# Exploring side-chain changes in a minibinder against a Prunus disease resistance protein

The target is a Prunus disease resistance protein of the CC-NBS-LRR class, and the sequence used here may represent a single domain. Its binding site comprises two strand segments, the aromatic-rich loop between them and several flanking residues.

Target sequence: MALSHFQHLHKLCLKGKIEKLPHVREFPPNLVKLSLIGSELQKDSIVQLERLPYLKMLVLGNQSYKWRELVSFSEGFPQLQVLHLVSLMELEEWTVEENAMMNLKHLKIEDCPRLKIPERLKLSNTVKILEVKYNPFKRWRSPEWTKASKTD

Starting minibinder, 78 residues: MKKIKGEVWLRKDDKGKITAVLFIYDGEYYLLKDSKDAKKVLKNYFKTDGNYDKTYKLVKKFVKNPYTLEEVEEIGKQ

Computed backbone of the complex, before any changes:
Amino acid sequence: MALSHFQHLHKLCLKGKIEKLPHVREFPPNLVKLSLIGSELQKDSIVQLERLPYLKMLVLGNQSYKWRELVSFSEGFPQLQVLHLVSLMELEEWTVEENAMMNLKHLKIEDCPRLKIPERLKLSNTVKILEVKYNPFKRWRSPEWTKASKTD
Amino acid sequence: MKKIKGEVWLRKDDKGKITAVLFIYDGEYYLLKDSKDAKKVLKNYFKTDGNYDKTYKLVKKFVKNPYTLEEVEEIGKQ
């Protein structure tokens, strides 16, 4: 799928399984926001996305990445500021190399029950917001369990 | 000055009394069944504006062995 012809496209949302992710050259050249929902990416596909030169926001949701391990490589995602990981049920070990995601400011992790947060991101001075959310009772409707609030 | 933000879950009886707290941190699940311990964790959580790292240190004082994901899901099934 050759998306490079959409030179004015800055935001792209792809829903559904992607058998083969387009090469980085095939993406809109000025893409700023990418959302991948249900994509079931191949293990190496993230490395191609890391080279998107102007990407500032990435959402990976609904089992788009179904592998246990993820490596974020040095100099990858050079302008990425916001990363939102949603419902990645298998992801457990995330390794972040030195100089990976140098401009990351906001990391949001929602419903990734096995994910350990990389120490490099916990200790980072540039990541301003690190949010973690998980509702373990969503599937079974457990009414006696509720989210804590200040009125409790 | 980075805050790790997350959620804390409560179990209440039919009179509204807190009977358990589930604290989730870094892929680990901590269940506090003692109401006094649960209240201390909640107080710390809200006092620190949801700072999970600081509340985590208190939780580790009360709970030595976290639950597995499978054990937590079994609690959700009832």

All structures and outcomes here are computed rather than measured, so read every effect on binding as a prediction.

The binder's first strand forms backbone hydrogen bonds with target Leu130 and Val132, and its second with Glu144, Thr146 and Ala148. Throughout, residues numbered above 100 belong to the target, and the rest to the binder. Each variant is built from and compared with the reference, the best design so far.

## R11L

With R11L in the second strand, predicted affinity falls. Arg11 lies against target Glu144 and Trp145, whereas the leucine variant cannot be placed reliably. A long, positive side chain plausibly suits this pairing of an acid and an aromatic ring, and arginine stays.

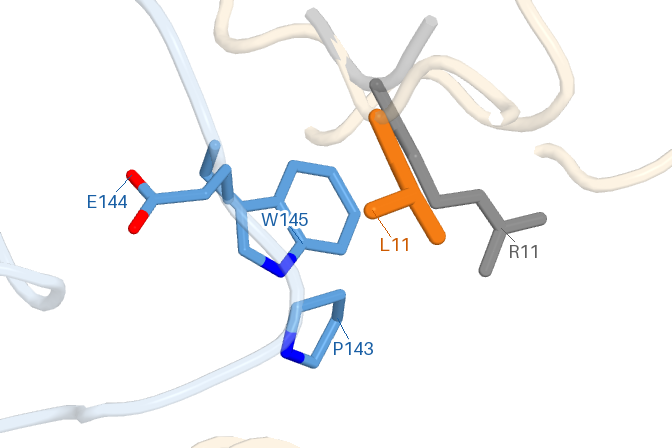
R11L near target Pro143, Glu144 and Trp145, with the old side chain gray, the new one orange and target residues blue. Only one of the repeated predictions is pictured each time, with dashes for its possible hydrogen bonds; some don't hold up in repeat predictions, and the text doesn't count them.

## I18K

The loop change I18K leaves predicted affinity about the same. Ile18 only grazes target Asp152, while lysine rests against it and hydrogen-bonds to its backbone. Binder Glu73 also gains a salt bridge to Arg139, but extra contacts need not bring a net benefit, and the change is dropped.

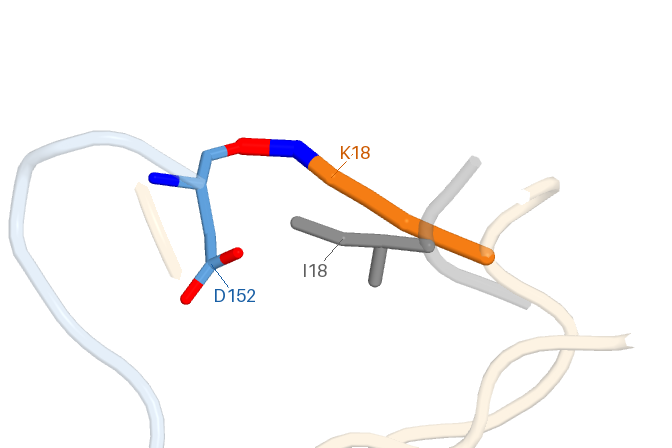
I18K beside target Asp152.

## E70Y

E70Y, in the third helix, comes out level in the prediction. Glutamate's marginal contact with target Arg114 gives way to tyrosine lying against Lys116. The binder shifts, bringing Trp9 and Leu22 onto Trp140 while Lys2 loses Lys122 and Val127. Gains and losses may cancel, and the reference stands.

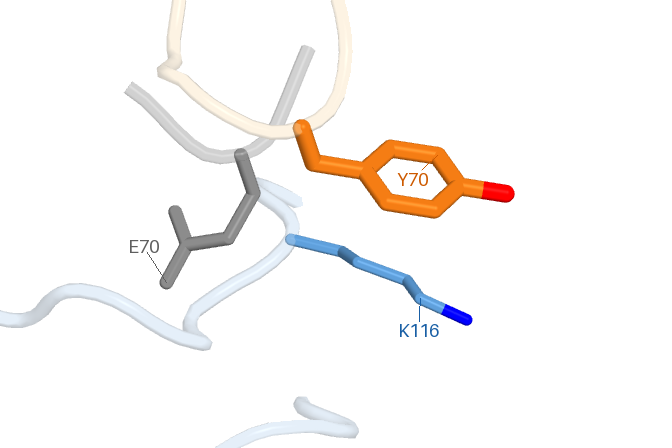
E70Y near target Lys116, with the old binder overlaid on the new pose.

## R11V

R11V is predicted to destabilize the complex. The second-strand arginine's contacts with target Glu144 and Trp145 give way to an uncertain binding arrangement. Like leucine, valine lacks arginine's reach and charge, which may be why neither replaces it.

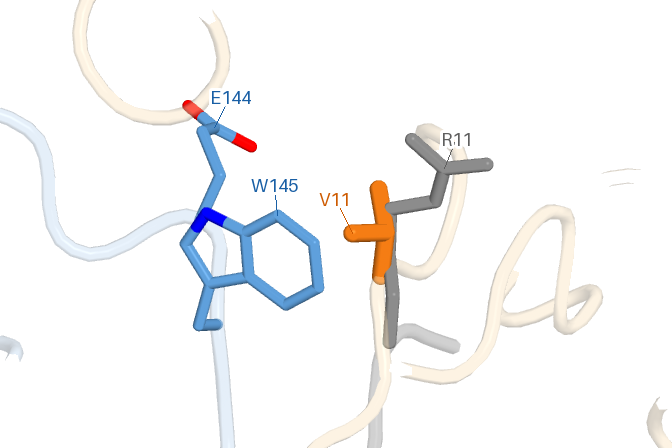
R11V beside target Glu144 and Trp145.

## I4F

Predicted affinity holds steady with I4F in the first strand. Phenylalanine keeps isoleucine's contacts with target Lys122 and Leu130 and adds Val132, while binder Lys2 loses Leu130. The larger hydrophobic group seems to fit without helping, so Ile4 remains.

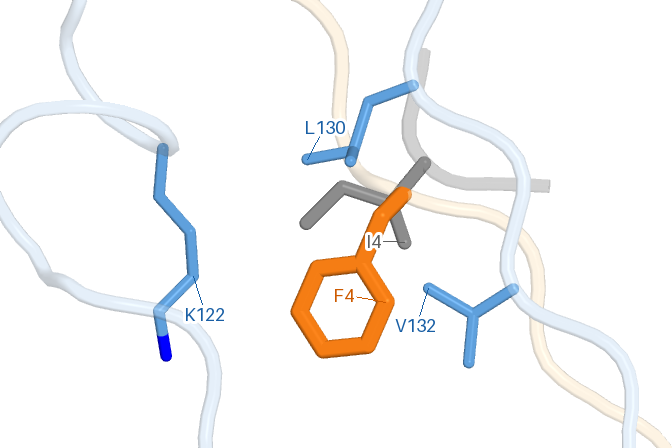
I4F with target Lys122, Leu130 and Val132.

## Y29F+L31W+K77Y

Y29F+L31W+K77Y comes out behind in the prediction and is discarded. In the reference's fourth strand, Tyr29 hydrogen-bonds to the backbone of target Pro113 and contacts Tyr134, while Leu31 meets Trp145. Lys77, in the third helix, lies against Trp140.

The variant has no dependable placement. Losing the tyrosine hydroxyl or crowding Trp145 could contribute, but no single change can be blamed.

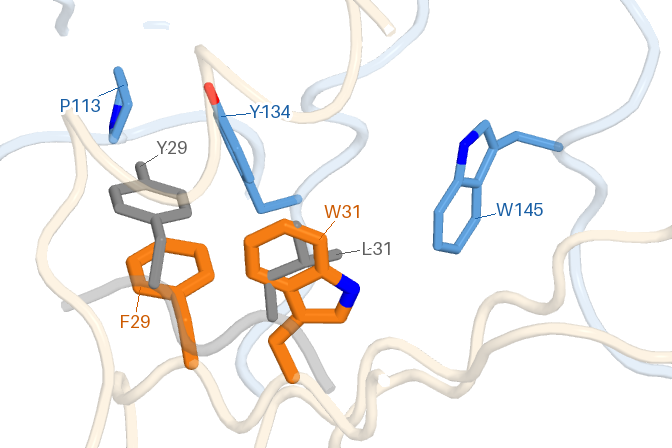
Y29F and L31W with target Pro113, Tyr134 and Trp145.

## V21I+L42E+V72I

Predicted affinity falls sharply with V21I+L42E+V72I, so the reference stays. Val21 in the third strand and Leu42 in the first helix only brush target Trp145 and Ala148, respectively, while Val72 in the third helix rests on Pro136.

How the variant would sit is unclear. A charge at a hydrophobic position, or the added bulk, might disturb the binder's own fold.

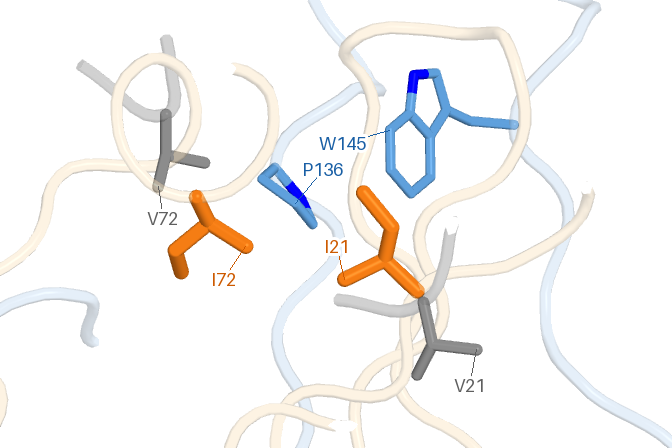
V72I and V21I near target Pro136 and Trp145, with the variant overlaid on the earlier design's pose.

## L69I

L69I, in the third helix, makes little difference to predicted affinity. Both isomers contact target Pro113, Arg114 and Tyr134, suggesting tolerance for either branching pattern. Binder Glu7 gains a hydrogen bond to the Tyr134 backbone and Lys2 loses Leu130. The change is not kept.

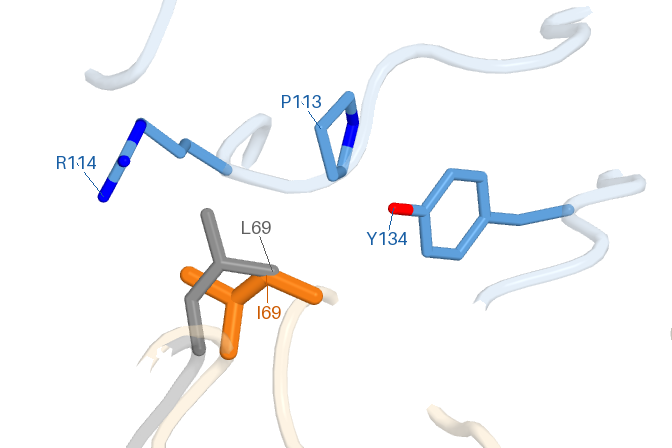
L69I with target Pro113, Arg114 and Tyr134.

## D26E

The loop change D26E is predicted to stabilize the complex. Aspartate contacts target Lys116, hydrogen-bonds to the Ile117 backbone and forms a salt bridge with Lys122. Glutamate, one methylene longer, instead lies against Lys122 and Leu130.

Binder Lys3 gains backbone hydrogen bonds with Lys128 and Leu130, and Lys5 reaches Ile129. This extended strand pairing may outweigh the losses, which include Trp9's contact with Pro136. The variant becomes the reference.

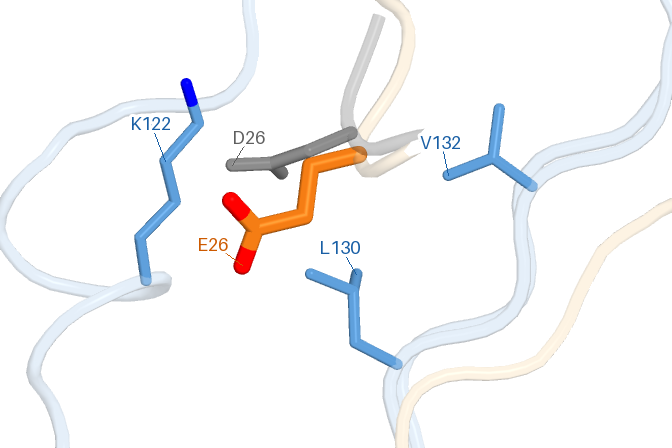
D26E near target Lys122, Leu130 and Val132, with the old binder overlaid on the new pose.

## K5R

K5R, in the first strand, roughly ties with the new reference in the prediction. Arginine reproduces lysine's contacts with target Ile129 and Glu131 and its backbone bonds to Leu130 and Val132, as fits a swap between long, positive side chains. Binder Asp49 loses a salt bridge with Lys150. This variant is set aside.

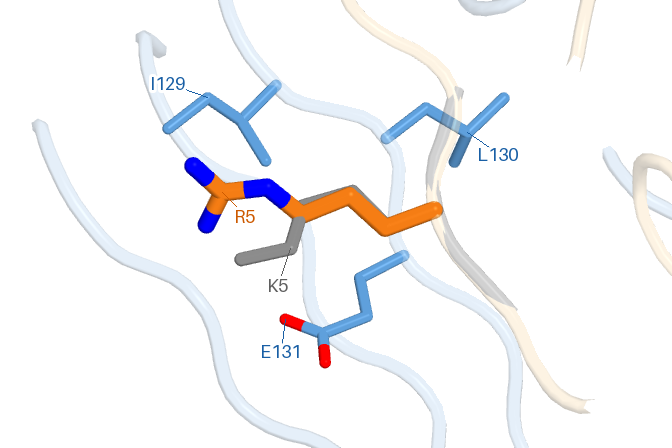
K5R with target Ile129, Leu130 and Glu131.

## I4W+W9Y+K77P

I4W+W9Y+K77P comes out far behind in the prediction and is dropped. First-strand position 4 still meets target Leu130. In the second strand, Tyr9 adds a hydrogen bond to the Asn135 backbone but gives up tryptophan's contact with Trp145. Pro77 only skims Trp140, where lysine lay firmly, and binder Lys12 loses its backbone bond to Glu144.

Reduced aromatic packing and a helix strained by proline are both plausible causes, but this variant cannot separate them.

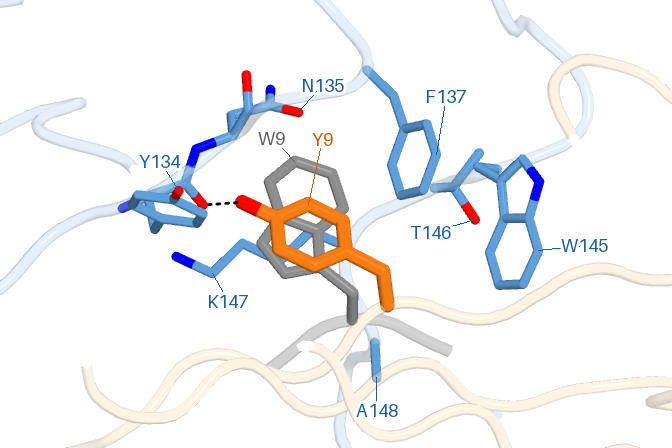
W9Y among target Tyr134, Asn135, Phe137, Trp145, Thr146 and Lys147.

## K5R+L10A+L69V

With K5R+L10A+L69V, predicted affinity rises. Arg5 preserves lysine's first-strand contacts. In the second strand, Ala10 keeps the backbone bond to target Thr146 but sheds leucine's contacts with Ala148 and Asp152, and binder Ile18 now settles against Asp152. In the third helix, Val69 keeps Pro113 and trades Tyr134 for Arg114.

Since K5R alone is neutral, the smaller side chains may ease the fit, individually or in combination with it. All three changes enter the reference alongside D26E.

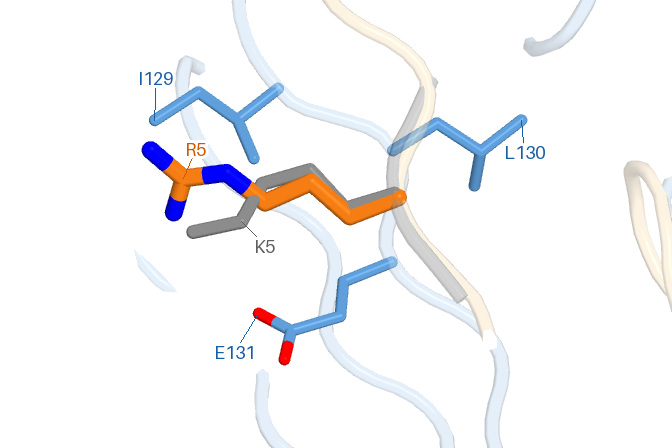
K5R beside target Ile129, Leu130 and Glu131.

## G27Y

G27Y is predicted to destabilize the complex severely. The loop glycine lightly touches target Ile117 and Val132, whereas tyrosine leans on Lys116. Although binder Glu26 gains a salt bridge with Lys122, Lys3 loses its backbone bonds to Lys128 and Leu130, and Arg5 its bond to Leu130.

A bulky, less flexible residue here may pull the first strand out of alignment. Glycine stays.

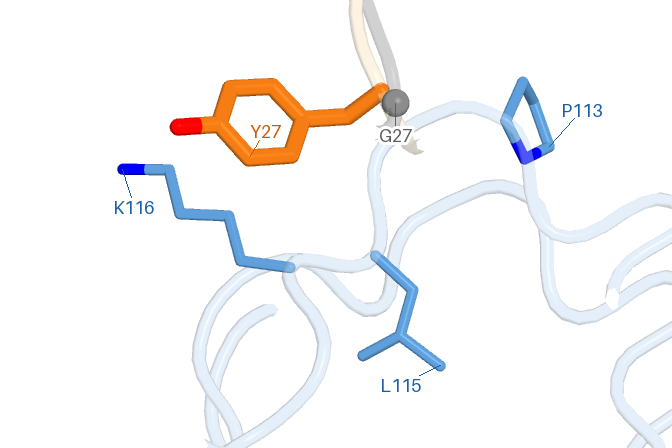
G27Y near target Pro113, Leu115 and Lys116, with the old binder overlaid on the new pose.

## F46L

F46L, in the first helix, has no clear effect on predicted affinity. Phenylalanine covers target Ala148, Ser149 and Lys150, while leucine scarcely reaches the last two. Binder Lys12 and Ile18 lose contact with Asp152, but Tyr45 now meets Ala148, perhaps compensating. The reference keeps Phe46.

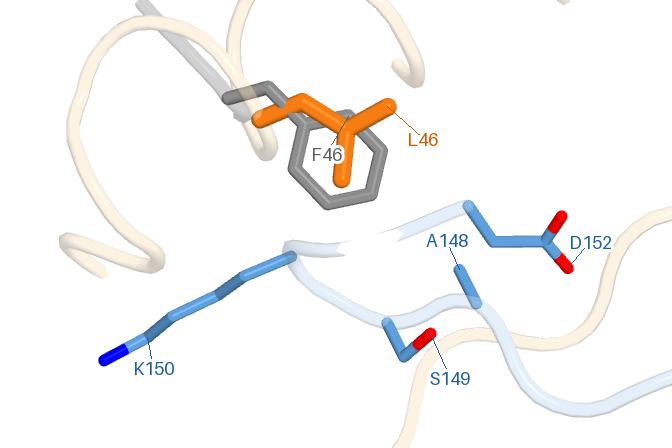
F46L with target Ala148, Ser149, Lys150 and Asp152.

## F46L+V72A+K77T

Predicted affinity falls steeply for F46L+V72A+K77T, which is not retained. Of phenylalanine's partners, Leu46 keeps only target Ser149. In the third helix, Ala72 loses valine's contact with Pro136 and merely grazes Trp140, while Thr77 gives up Trp140 without finding a lasting partner.

Because F46L alone is neutral, the shortened third-helix side chains are the likelier cause, though the changes may interact.

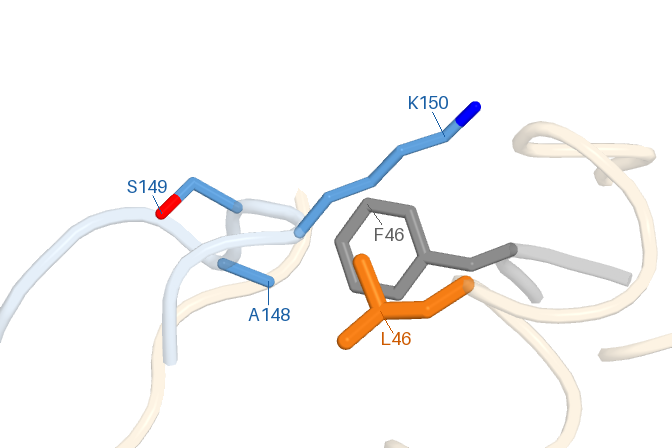
F46L beside target Ala148, Ser149 and Lys150.

## K3Y+R11T+A20I

In the prediction, K3Y+R11T+A20I ends up far behind and is rejected. In the reference, first-strand Lys3 pairs with target Lys128 and Leu130, second-strand Arg11 meets Glu144 and Trp145, and third-strand Ala20 also touches Trp145.

The variant yields no trustworthy arrangement. Removing Arg11 is already unfavorable in single changes, and isoleucine might crowd Trp145, but each change's share is unknown.

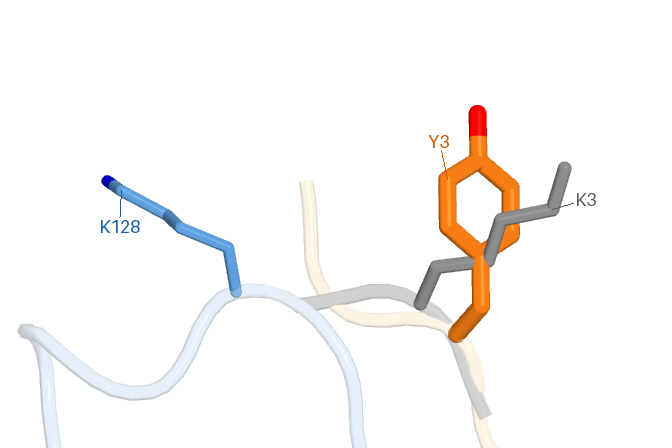
K3Y beside target Lys128.

## R11F

R11F is predicted to destabilize the complex greatly. Phenylalanine still contacts target Glu144 and Trp145 from the second strand. Elsewhere, binder Val72 gains Phe137, but Leu22 loses Trp145, Lys12 loosens against Asp152 and Val69 loses Arg114.

Together with the leucine and valine results, this suggests that hydrophobic contact cannot substitute for a flexible, positive side chain beside Glu144. Arg11 remains.

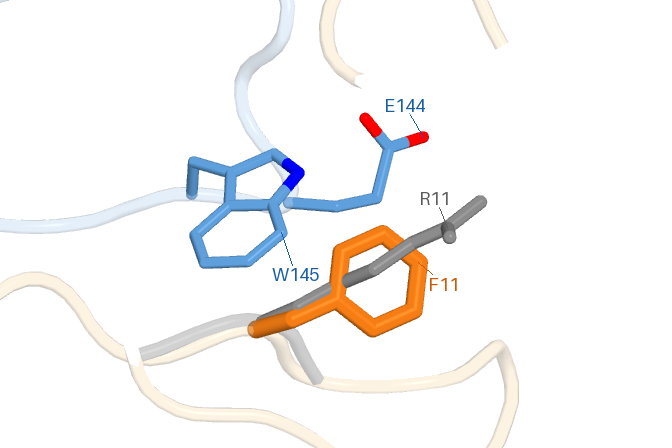
R11F with target Glu144 and Trp145.

## Y45H

Y45H, in the first helix, comes out ahead in the prediction and becomes the reference. Neither tyrosine nor histidine makes persistent contact with the target. Binder Arg5 gains a salt bridge with target Glu131, while Lys12 lies less closely against Asp152. The effect may be indirect, as local contacts do not explain it.

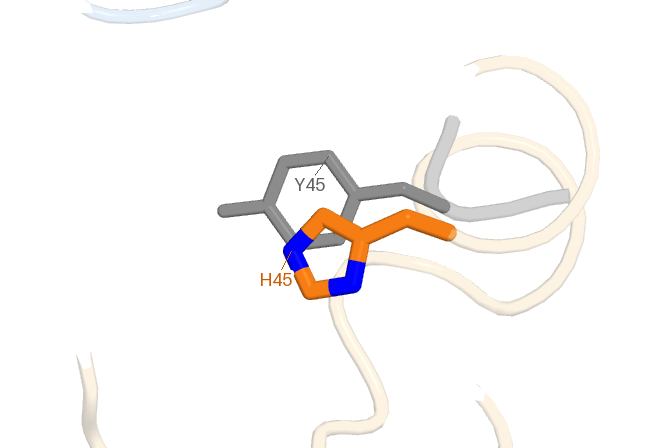
Y45H, with no target residue close enough to be drawn.

## The design with K5R+L10A+D26E+Y45H+L69V

The best design overall carries K5R+L10A+D26E+Y45H+L69V. It comes out far ahead of the start in the prediction, with a confidently modelled interface.

Final sequence: MKKIRGEVWARKDDKGKITAVLFIYEGEYYLLKDSKDAKKVLKNHFKTDGNYDKTYKLVKKFVKNPYTVEEVEEIGKQ

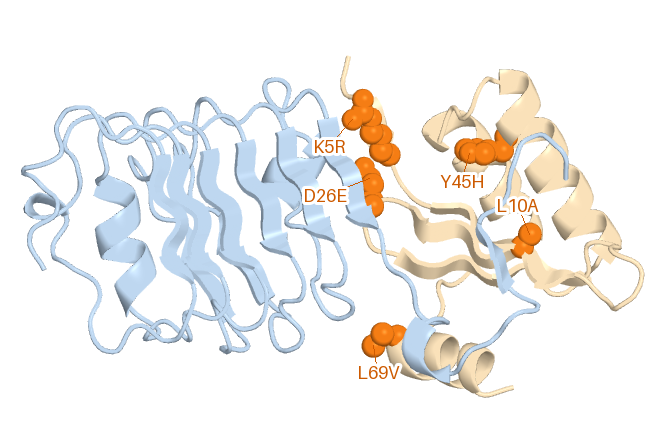
The whole final complex, with the target pale blue, the binder pale orange and side chains that differ from the start as orange spheres.

## What this target wants from a binder

The predictions favor backbone pairing along two stretches: binder positions 3 and 5 with target Lys128, Leu130 and Val132, and positions 8, 10 and 12 with Ala148, Thr146 and Glu144. Glutamate at 26 and glycine at 27 appear to support the first stretch. Complementary charges flank the pairing, with Arg5 meeting Glu131, Glu7 meeting Lys147 and Lys12 meeting Asp152.

Around target Trp145, the favored design places Trp9, Arg11, the small Ala20 and the aliphatic Leu22, Leu31 and Ile75. Arginine at 11 is the best-supported preference in this group. Val72 against Pro136 and Lys77 against Trp140 also seem worth preserving, although that evidence comes from combined changes, as does the case for Trp9, Ala10 and Val69. Positions 4, 46 and 69 tolerate some hydrophobic alternatives, and histidine is favored over tyrosine at 45 for unclear reasons.

The predictions argue against hydrophobic replacements for Arg11, a bulky ring at 27, and shortening the side chains at 72 and 77 together. They also favor checking the whole interface after each change, since a new local contact can come at the expense of strand pairing elsewhere.